# Fitting a nanobody to a RelE/ParE family toxin

This site asks a binder to cover hydrophobic side chains while satisfying the charges around them. It lies on a type II toxin-antitoxin system RelE/ParE family toxin from Alphaproteobacteria.

Target sequence: MIDEDRFRDQATLRAFLGERVRSLPETVARRAQNKLKLVYAANRLDDLAVPPGNRLEALRGDRRGRWSIRVNEQWRICFGWDGVRAVEIELVDYH

Starting nanobody: DVQLVESGGGLVQPGGSLRLSCAASESIDIYGPMAWYRQGPGEQRELVAVIVGDDLTEYADSVKGRFTISRDNAKNMVYLLMSNLRPEDTAVYYCNRSRREPWGQGTQVTVSS

The two are predicted to dock like this:
Amino acid sequence: MIDEDRFRDQATLRAFLGERVRSLPETVARRAQNKLKLVYAANRLDDLAVPPGNRLEALRGDRRGRWSIRVNEQWRICFGWDGVRAVEIELVDYH
Amino acid sequence: DVQLVESGGGLVQPGGSLRLSCAASESIDIYGPMAWYRQGPGEQRELVAVIVGDDLTEYADSVKGRFTISRDNAKNMVYLLMSNLRPEDTAVYYCNRSRREPWGQGTQVTVSS
């Protein structure tokens, strides 16, 4: 059972489910889905340091307490961590 | 609570192949990563290959093109197919859900003429 409330928006939820998302190129969609599943499934933040291509990083400033991993050079998944799992999961276009 | 048991190691000549297996004691979350690591004599454990989901893979540069990680979620198995083995691949190989303690016993691979 998928907890849809953990996703920040419908586009991210659709990408997670493998559904078409207008703003997300098809060439990236499978990779994004796999990484969204990884974030959703994690129960330790440190697990998200693997694979190293995730480049797990803590966000700064107004987004302190949030983290990101890379999907590719343009797209990232940002999320909060509530102590046990990722919340407010969001697929983000970094141009 | 999930235990991972590595097997399939052995002695092989340079250029040879081996397939390592990682058996999980119970169903593993199909969304989570599975990884193979190795540790040579006197060396730190290093990541060799990772699979996320069914088909998102990453490999160490030293093994790209020679090793293939795969998983069979119905059988709770992860595999590492190693081809064109070199003496430098000699190590104890471990599987892991990420880089979590505790580590298993591992399986020894020895590449020697």
């Amino acid at each position: 059972m998928i907890d849809e409330d953990r996703f920040r928006d419908q586009a991210t939820l659709r990408a997670f489910l493998g559904e078409r998302v207008r703003s997300l190129p098809e060439t990236v969609a499978r990779r994004a889905q796999n990484k969204l599943k990884l974030v959703y499934a994690a129960n330790r933040l440190d697990d998200l340091a693997v694979p190293p291509g995730n480049r797990l990083e803590a966000l700064r400033g107004d987004r302190r307490g949030r983290w990101s991993i890379r999907v590719n050079e343009q797209w990232r998944i940002c999320f909060g961590w509530d102590g046990v799992r990722a919340v407010e999961i969001e697929l983000v276009d970094y141009h | 609570d999930v235990q991972l048991v590595e097997s399939g190691g052995g002695l092989v000549q340079p250029g040879g192949s081996l397939r390592l297996s990682c058996a999980a004691s119970e169903s593993i979350d199909i969304y989570g990563p599975m990884a193979w690591y190795r540790q040579g004599p006197g060396e730190q454990r290093e990541l060799v290959a990772v699979i996320v989901g069914d088909d998102l893979t990453e490999y160490a540069d030293s093994v790209k093109g020679r090793f293939t990680i795969s998983r069979d979620n119905a059988k709770n198995m992860v595999y590492l197919l190693m081809s064109n083995l070199r003496p430098e691949d000699t190590a104890v190989y471990y599987c892991n859900r990420s880089r979590r303690e505790p580590w298993g016993q591992g399986t020894q691979v020895t590449v020697s003429s």

On the target, Leu38, Ala41, Val50, Pro51 and Pro52 offer nonpolar surface. Arg30, Arg31, Lys35 and Lys37 form a basic helical stretch, while Asp46 and Asp47 are acidic. Numbering is sequential along each chain and follows no antibody convention. All structures and binding effects here are computed estimates that have not been tested experimentally.

## 1. V52Y

Tyrosine replaces the binder's CDR2 Val52, which rests against target Leu38 and Pro51. The mutation is predicted to weaken binding greatly. No reliable binding geometry emerges, perhaps because the ring is too large for the space valine occupies.

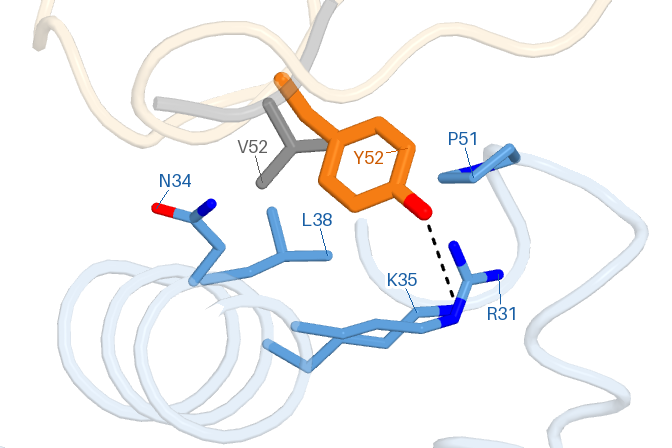
V52Y, with the old side chain gray, the new one orange, and target Arg31, Asn34, Lys35, Leu38 and Pro51 blue. Throughout, dashed lines are the polar contacts of just the one model drawn; the text follows the consensus of the predictions, so the two can differ.

## 2. D29S and P33A

In CDR1, Asp29, which grazes target Ala41, becomes serine, and Pro33, which lies against target Leu38, becomes alanine. The pair is predicted to improve binding, and this mutant becomes the parent. Ser29 still grazes Ala41, Ala33 brushes target Leu38 and Val50, and binder Tyr31 gains contact with target Phe16 and Tyr40. The loop may settle more comfortably, although neither mutation can be credited alone.

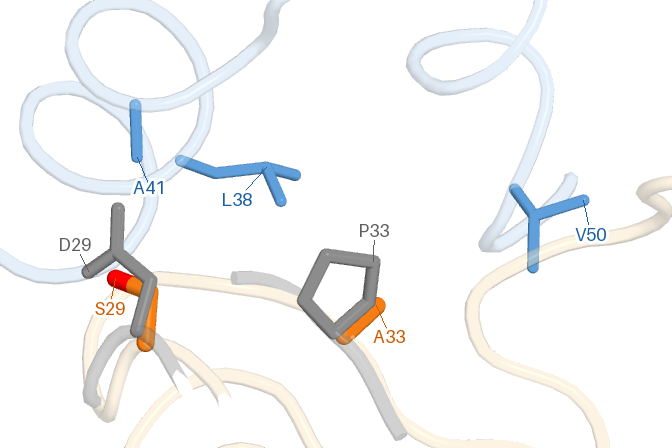
D29S and P33A beside target Leu38, Ala41 and Val50.

## 3. V50G

The binder's Val50, in CDR2, meets the target's Val50 and Pro51. Changing it to glycine is predicted to impair binding severely, and the mutant cannot be placed on the target with confidence. Having no side chain at all may leave a gap and loosen the strand leading into the loop.

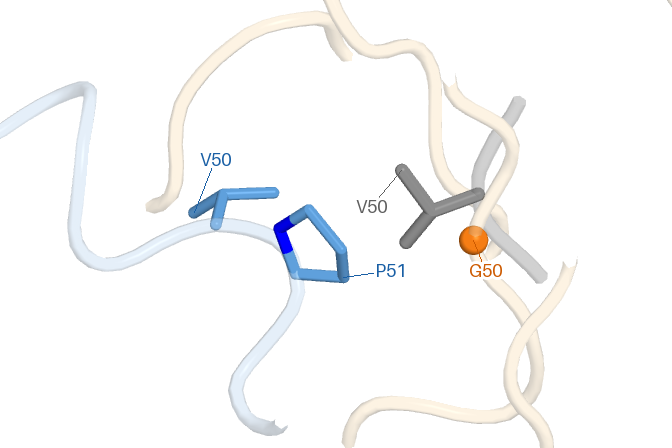
Binder V50G facing target Val50 and Pro51.

## 4. L56Q

Glutamine replaces CDR2 Leu56, which lies along target Arg31, Asn34 and Lys35. Binding is predicted to weaken. Gln56 keeps Arg31 and Asn34 but loses Lys35, suggesting that leucine better suits the hydrocarbon stems of these basic residues.

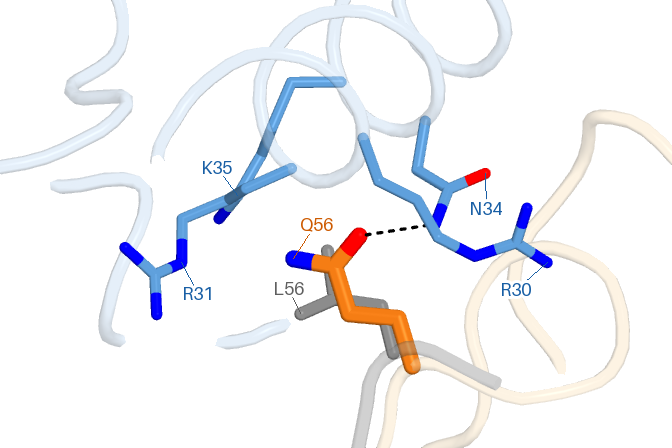
L56Q alongside target Arg30, Arg31, Asn34 and Lys35.

## 5. R99K

CDR3 Arg99 forms a salt bridge with target Asp46 and leans on target Val50. Substituting lysine is predicted to impair binding. Lys99 retains the charge but makes no lasting contact, so in this parent its shorter reach and single amine may be inadequate.

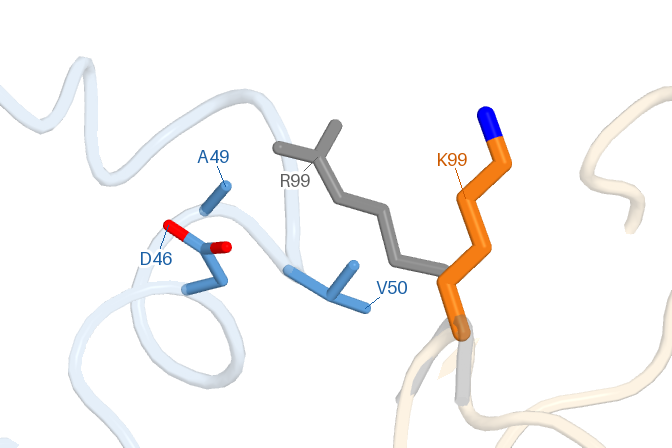
R99K near target Asp46, Ala49 and Val50.

## 6. V50A

Binder Val50, still against target Val50 and Pro51, now becomes alanine. This is predicted to strengthen binding and is carried forward. Ala50 keeps only Pro51, while binder Glu58 gains target Pro52 and binder Tyr31 loses target Phe16. Taken with the glycine result, this suggests that a methyl group supplies enough packing and backbone restraint while fitting more easily than valine.

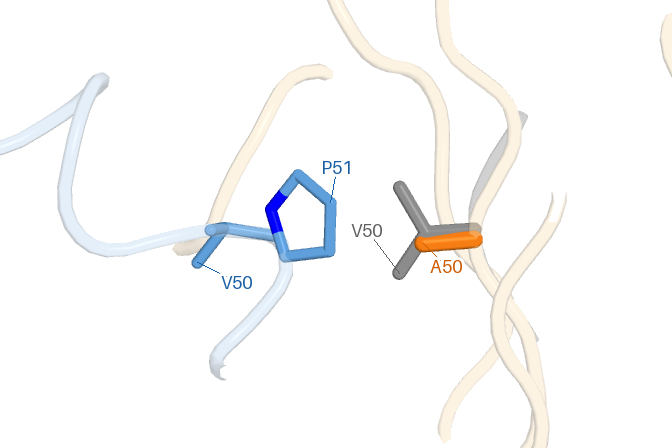
Binder V50A facing target Val50 and Pro51.

## 7. S29G and A33F

CDR1 Ser29, grazing target Ala41, becomes glycine, and Ala33, lightly touching target Leu38, Val50 and Pro51, becomes phenylalanine. Together they are predicted to weaken binding sharply.

Phe33 presses on those same neighbors, and binder Asp54 gains target Asn34 and Lys37. However, binder Tyr31, Leu47 and Ala50 lose target Lys37, Pro52 and Pro51, respectively. The ring may prop the surfaces apart, though Gly29, now out of contact, could contribute.

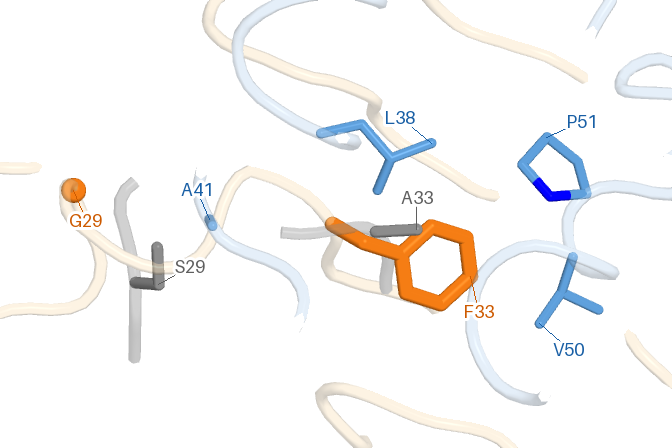
S29G and A33F with target Leu38, Ala41, Val50 and Pro51.

## 8. Y31G

CDR1 Tyr31 sits against target Lys37 and Ala41. Glycine here is predicted to impair binding greatly. It only skims target Lys37 and Leu38, and in CDR3, Ser98 loses target Asp47 while Arg100 loses its hydrogen bond to target Asn43. A more flexible CDR1 may unsettle the neighboring loop.

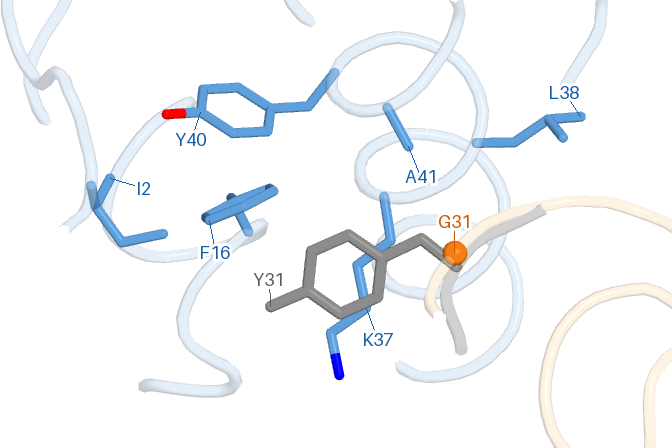
Y31G among target Phe16, Lys37, Leu38, Tyr40 and Ala41.

## 9. G53D

Aspartate replaces the binder's Gly53, a CDR2 residue just touching target Asn34. The change is predicted to weaken binding. Asp53 pairs with target Arg30 and binder Ala33 settles against target Val50, but binder Val52 loses target Leu38. Since binder Asp54 and Asp55 already engage Arg30, another acid probably adds too little to offset the disturbed packing.

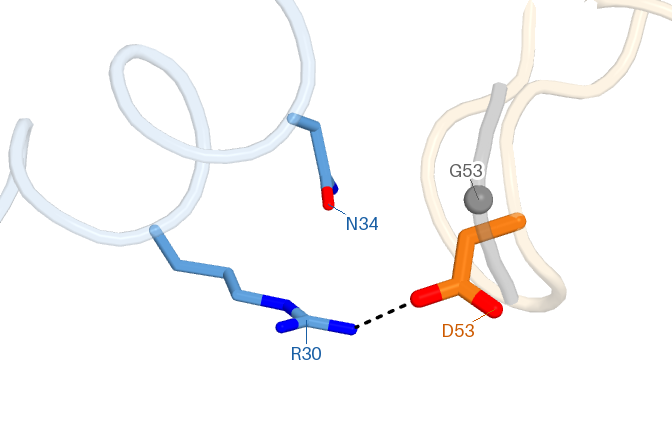
Binder G53D beside target Arg30 and Asn34.

## 10. Y31I

Binder Tyr31, which contacts target Lys37 and Ala41, now becomes isoleucine. Binding is predicted to improve, making this the new parent.

Ile31 itself has no stable contact. Instead, framework Leu47 gains target Pro51, and binder Asp54 gains a salt bridge to target Lys37 and a backbone hydrogen bond to target Asn34, although binder Glu58 loses target Pro52. Isoleucine may support the loop as glycine cannot, while freeing Lys37 for an acidic partner.

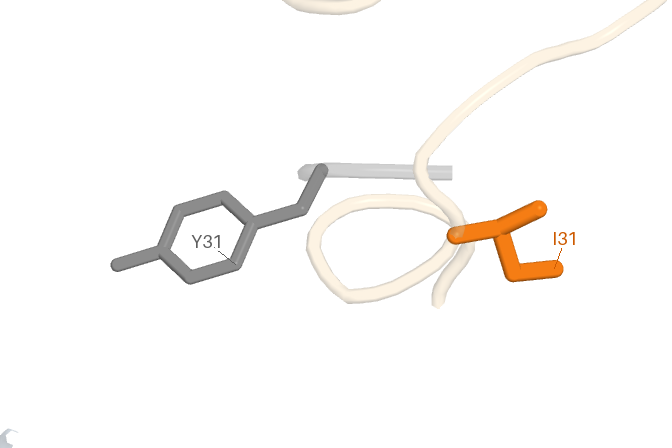
Y31I, with the previous binder superimposed on the new pose and no target residue near enough to draw.

## 11. G32Q and E58P

CDR1 Gly32, which skims target Leu38 and Ala41, becomes glutamine. CDR2 Glu58, which rests on target Pro51 and hydrogen-bonds to the backbone of target Gly53, becomes proline. The combination is predicted to impair binding severely and yields no dependable pose. Glutamine may crowd the helix and proline may distort the binder's strand, but their effects cannot be separated.

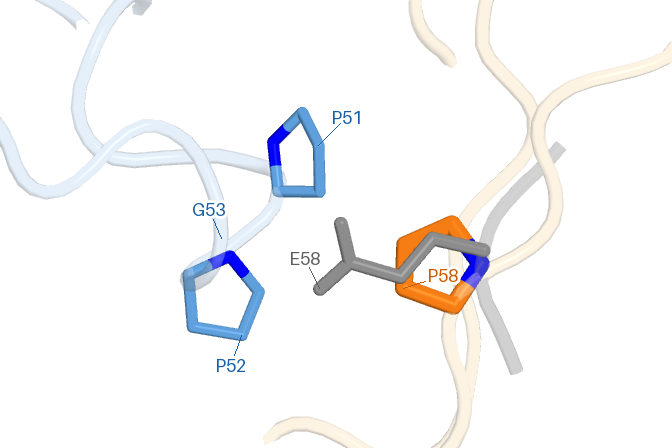
E58P beside target Pro51, Pro52 and Gly53.

## 12. G32K

Binder Gly32, close to target Leu38 and Ala41, changes alone to lysine. Binding is predicted to weaken greatly. Lys32 lies against both residues, and binder Arg99 and Arg100 gain salt bridges to target Asp46. Yet binder Leu47 loses target Pro51, and binder Asp54 loses target Asn34 and Lys37. The added bulk may tip the nanobody toward CDR3.

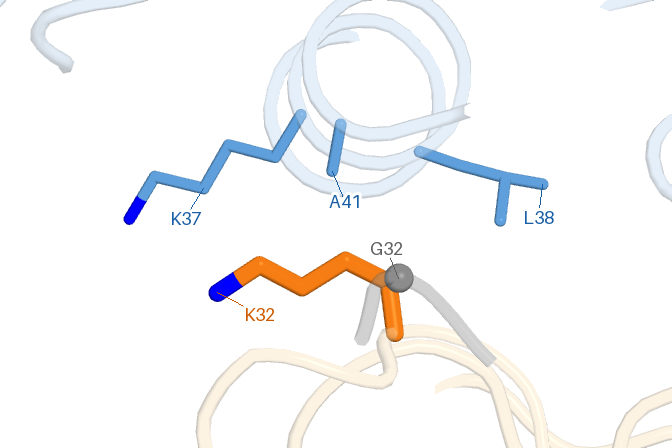
G32K with target Lys37, Leu38 and Ala41.

## 13. G32D

Aspartate now replaces the same glycine beside target Leu38 and Ala41. It too is predicted to impair binding severely. Asp32 contacts target Lys37 and Leu38, hydrogen-bonding to the latter's backbone, but the same binder Leu47 and Asp54 contacts disappear. With opposite charges faring alike, size or backbone geometry is the likelier problem.

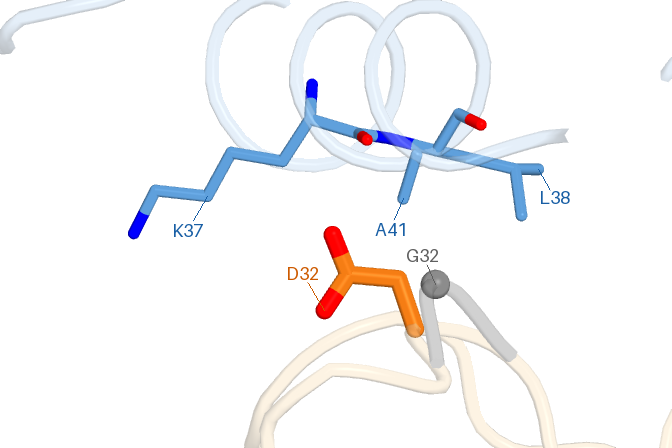
G32D with target Lys37, Leu38 and Ala41.

## 14. R99H

In this parent, CDR3 Arg99 only brushes target Val50. Histidine is predicted to leave binding essentially unchanged, so arginine stays. His99 sits more firmly on target Val50, while binder Ser98 loses its hydrogen bond to target Asp47. Unlike the earlier lysine, histidine has no salt bridge to give up, which may explain the tolerance.

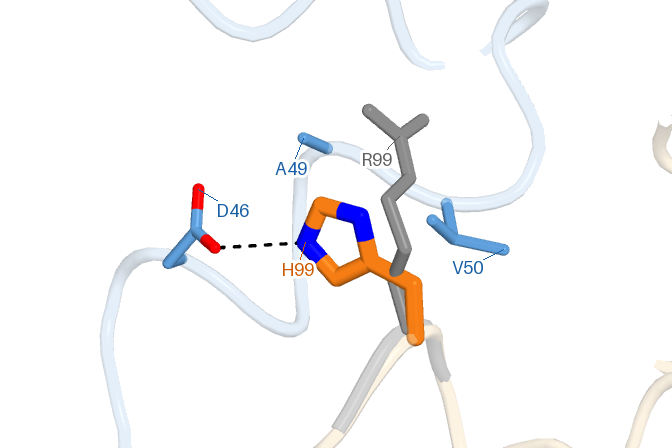
R99H near target Asp46, Ala49 and Val50.

## 15. R97G

Glycine replaces CDR3 Arg97, which scarcely reaches target Asn43. The mutation is predicted to weaken binding sharply. Gly97 makes no persistent contact, binder Leu47 loses target Pro51, and binder Asp54 loses target Asn34 and Lys37. Arginine's slight contact cannot explain this, so it may have a structural role within the nanobody.

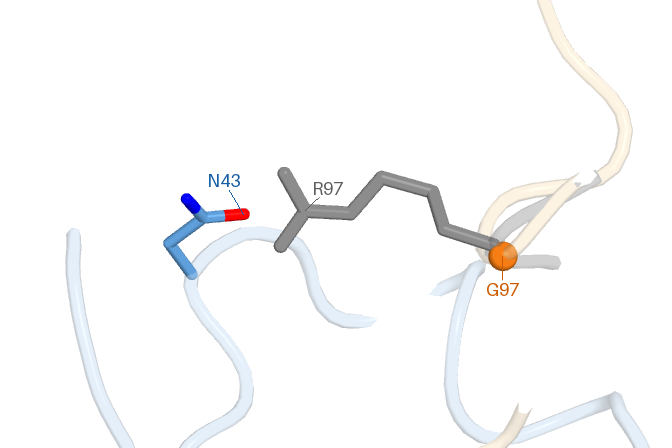
R97G near target Asn43.

## 16. D55E

CDR2 Asp55 forms a salt bridge with target Arg30 and a hydrogen bond with target Asn34. Lengthening it to glutamate is predicted to impair binding greatly. Glu55 holds Arg30 but loses Asn34, and again binder Leu47 leaves target Pro51 while binder Asp54 leaves target Asn34 and Lys37. The extra methylene probably misaligns this polar network.

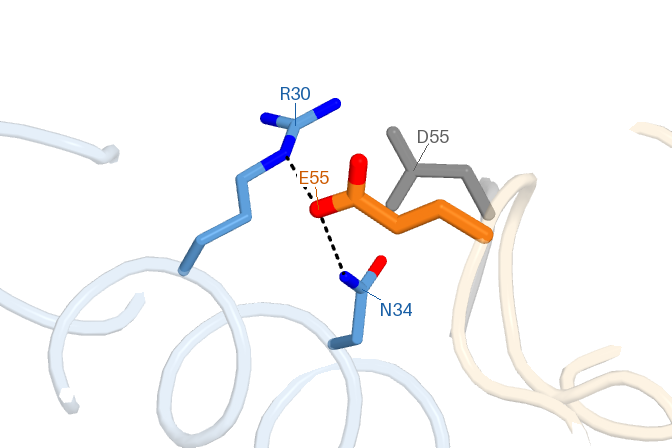
D55E beside target Arg30 and Asn34.

## What this target wants

The best design is mutant 10, which carries D29S, Y31I, P33A and V50A. Its interface is modeled with confidence, and it is predicted to bind much more strongly than the starting nanobody.

Final sequence: DVQLVESGGGLVQPGGSLRLSCAASESISIIGAMAWYRQGPGEQRELVAAIVGDDLTEYADSVKGRFTISRDNAKNMVYLLMSNLRPEDTAVYYCNRSRREPWGQGTQVTVSS

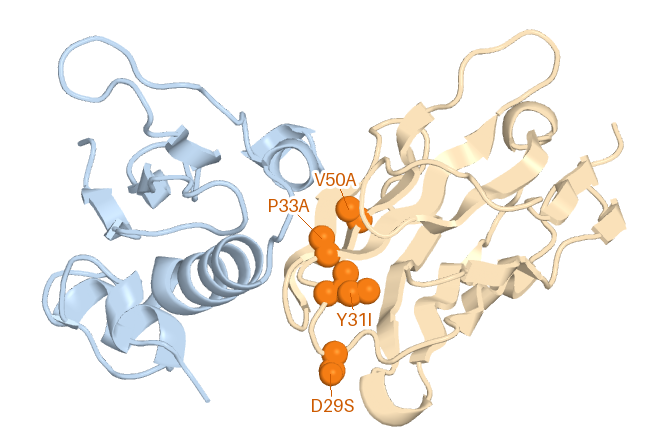
The final complex, with the target pale blue, the binder pale orange and side chains that differ from the start as orange spheres.

The predictions favor an interface centered on CDR2. Short acids at binder positions 54 and 55 together engage target Arg30, Asn34 and Lys37, while binder Leu56 covers nearby side-chain stems. Binder Leu47, Ala50 and Val52 supply modest nonpolar groups for target Leu38, Pro51 and Pro52, and binder Glu58 reaches the backbone of target Gly53. In CDR3, Ser98 and Arg100 offer a hydrogen bond and a positive charge to target Asp47, though neither is mutated here.

Elsewhere on the binder, the models prefer isoleucine at 31, glycine at 32 and 53, arginine at 97, and Ser29 paired with Ala33. They disfavor added bulk at 32 or 52, a longer acid at 55, and glycine at 31, 50 or 97. Extra salt bridges are not expected to help when they displace the existing contacts with the target's basic helix and prolines.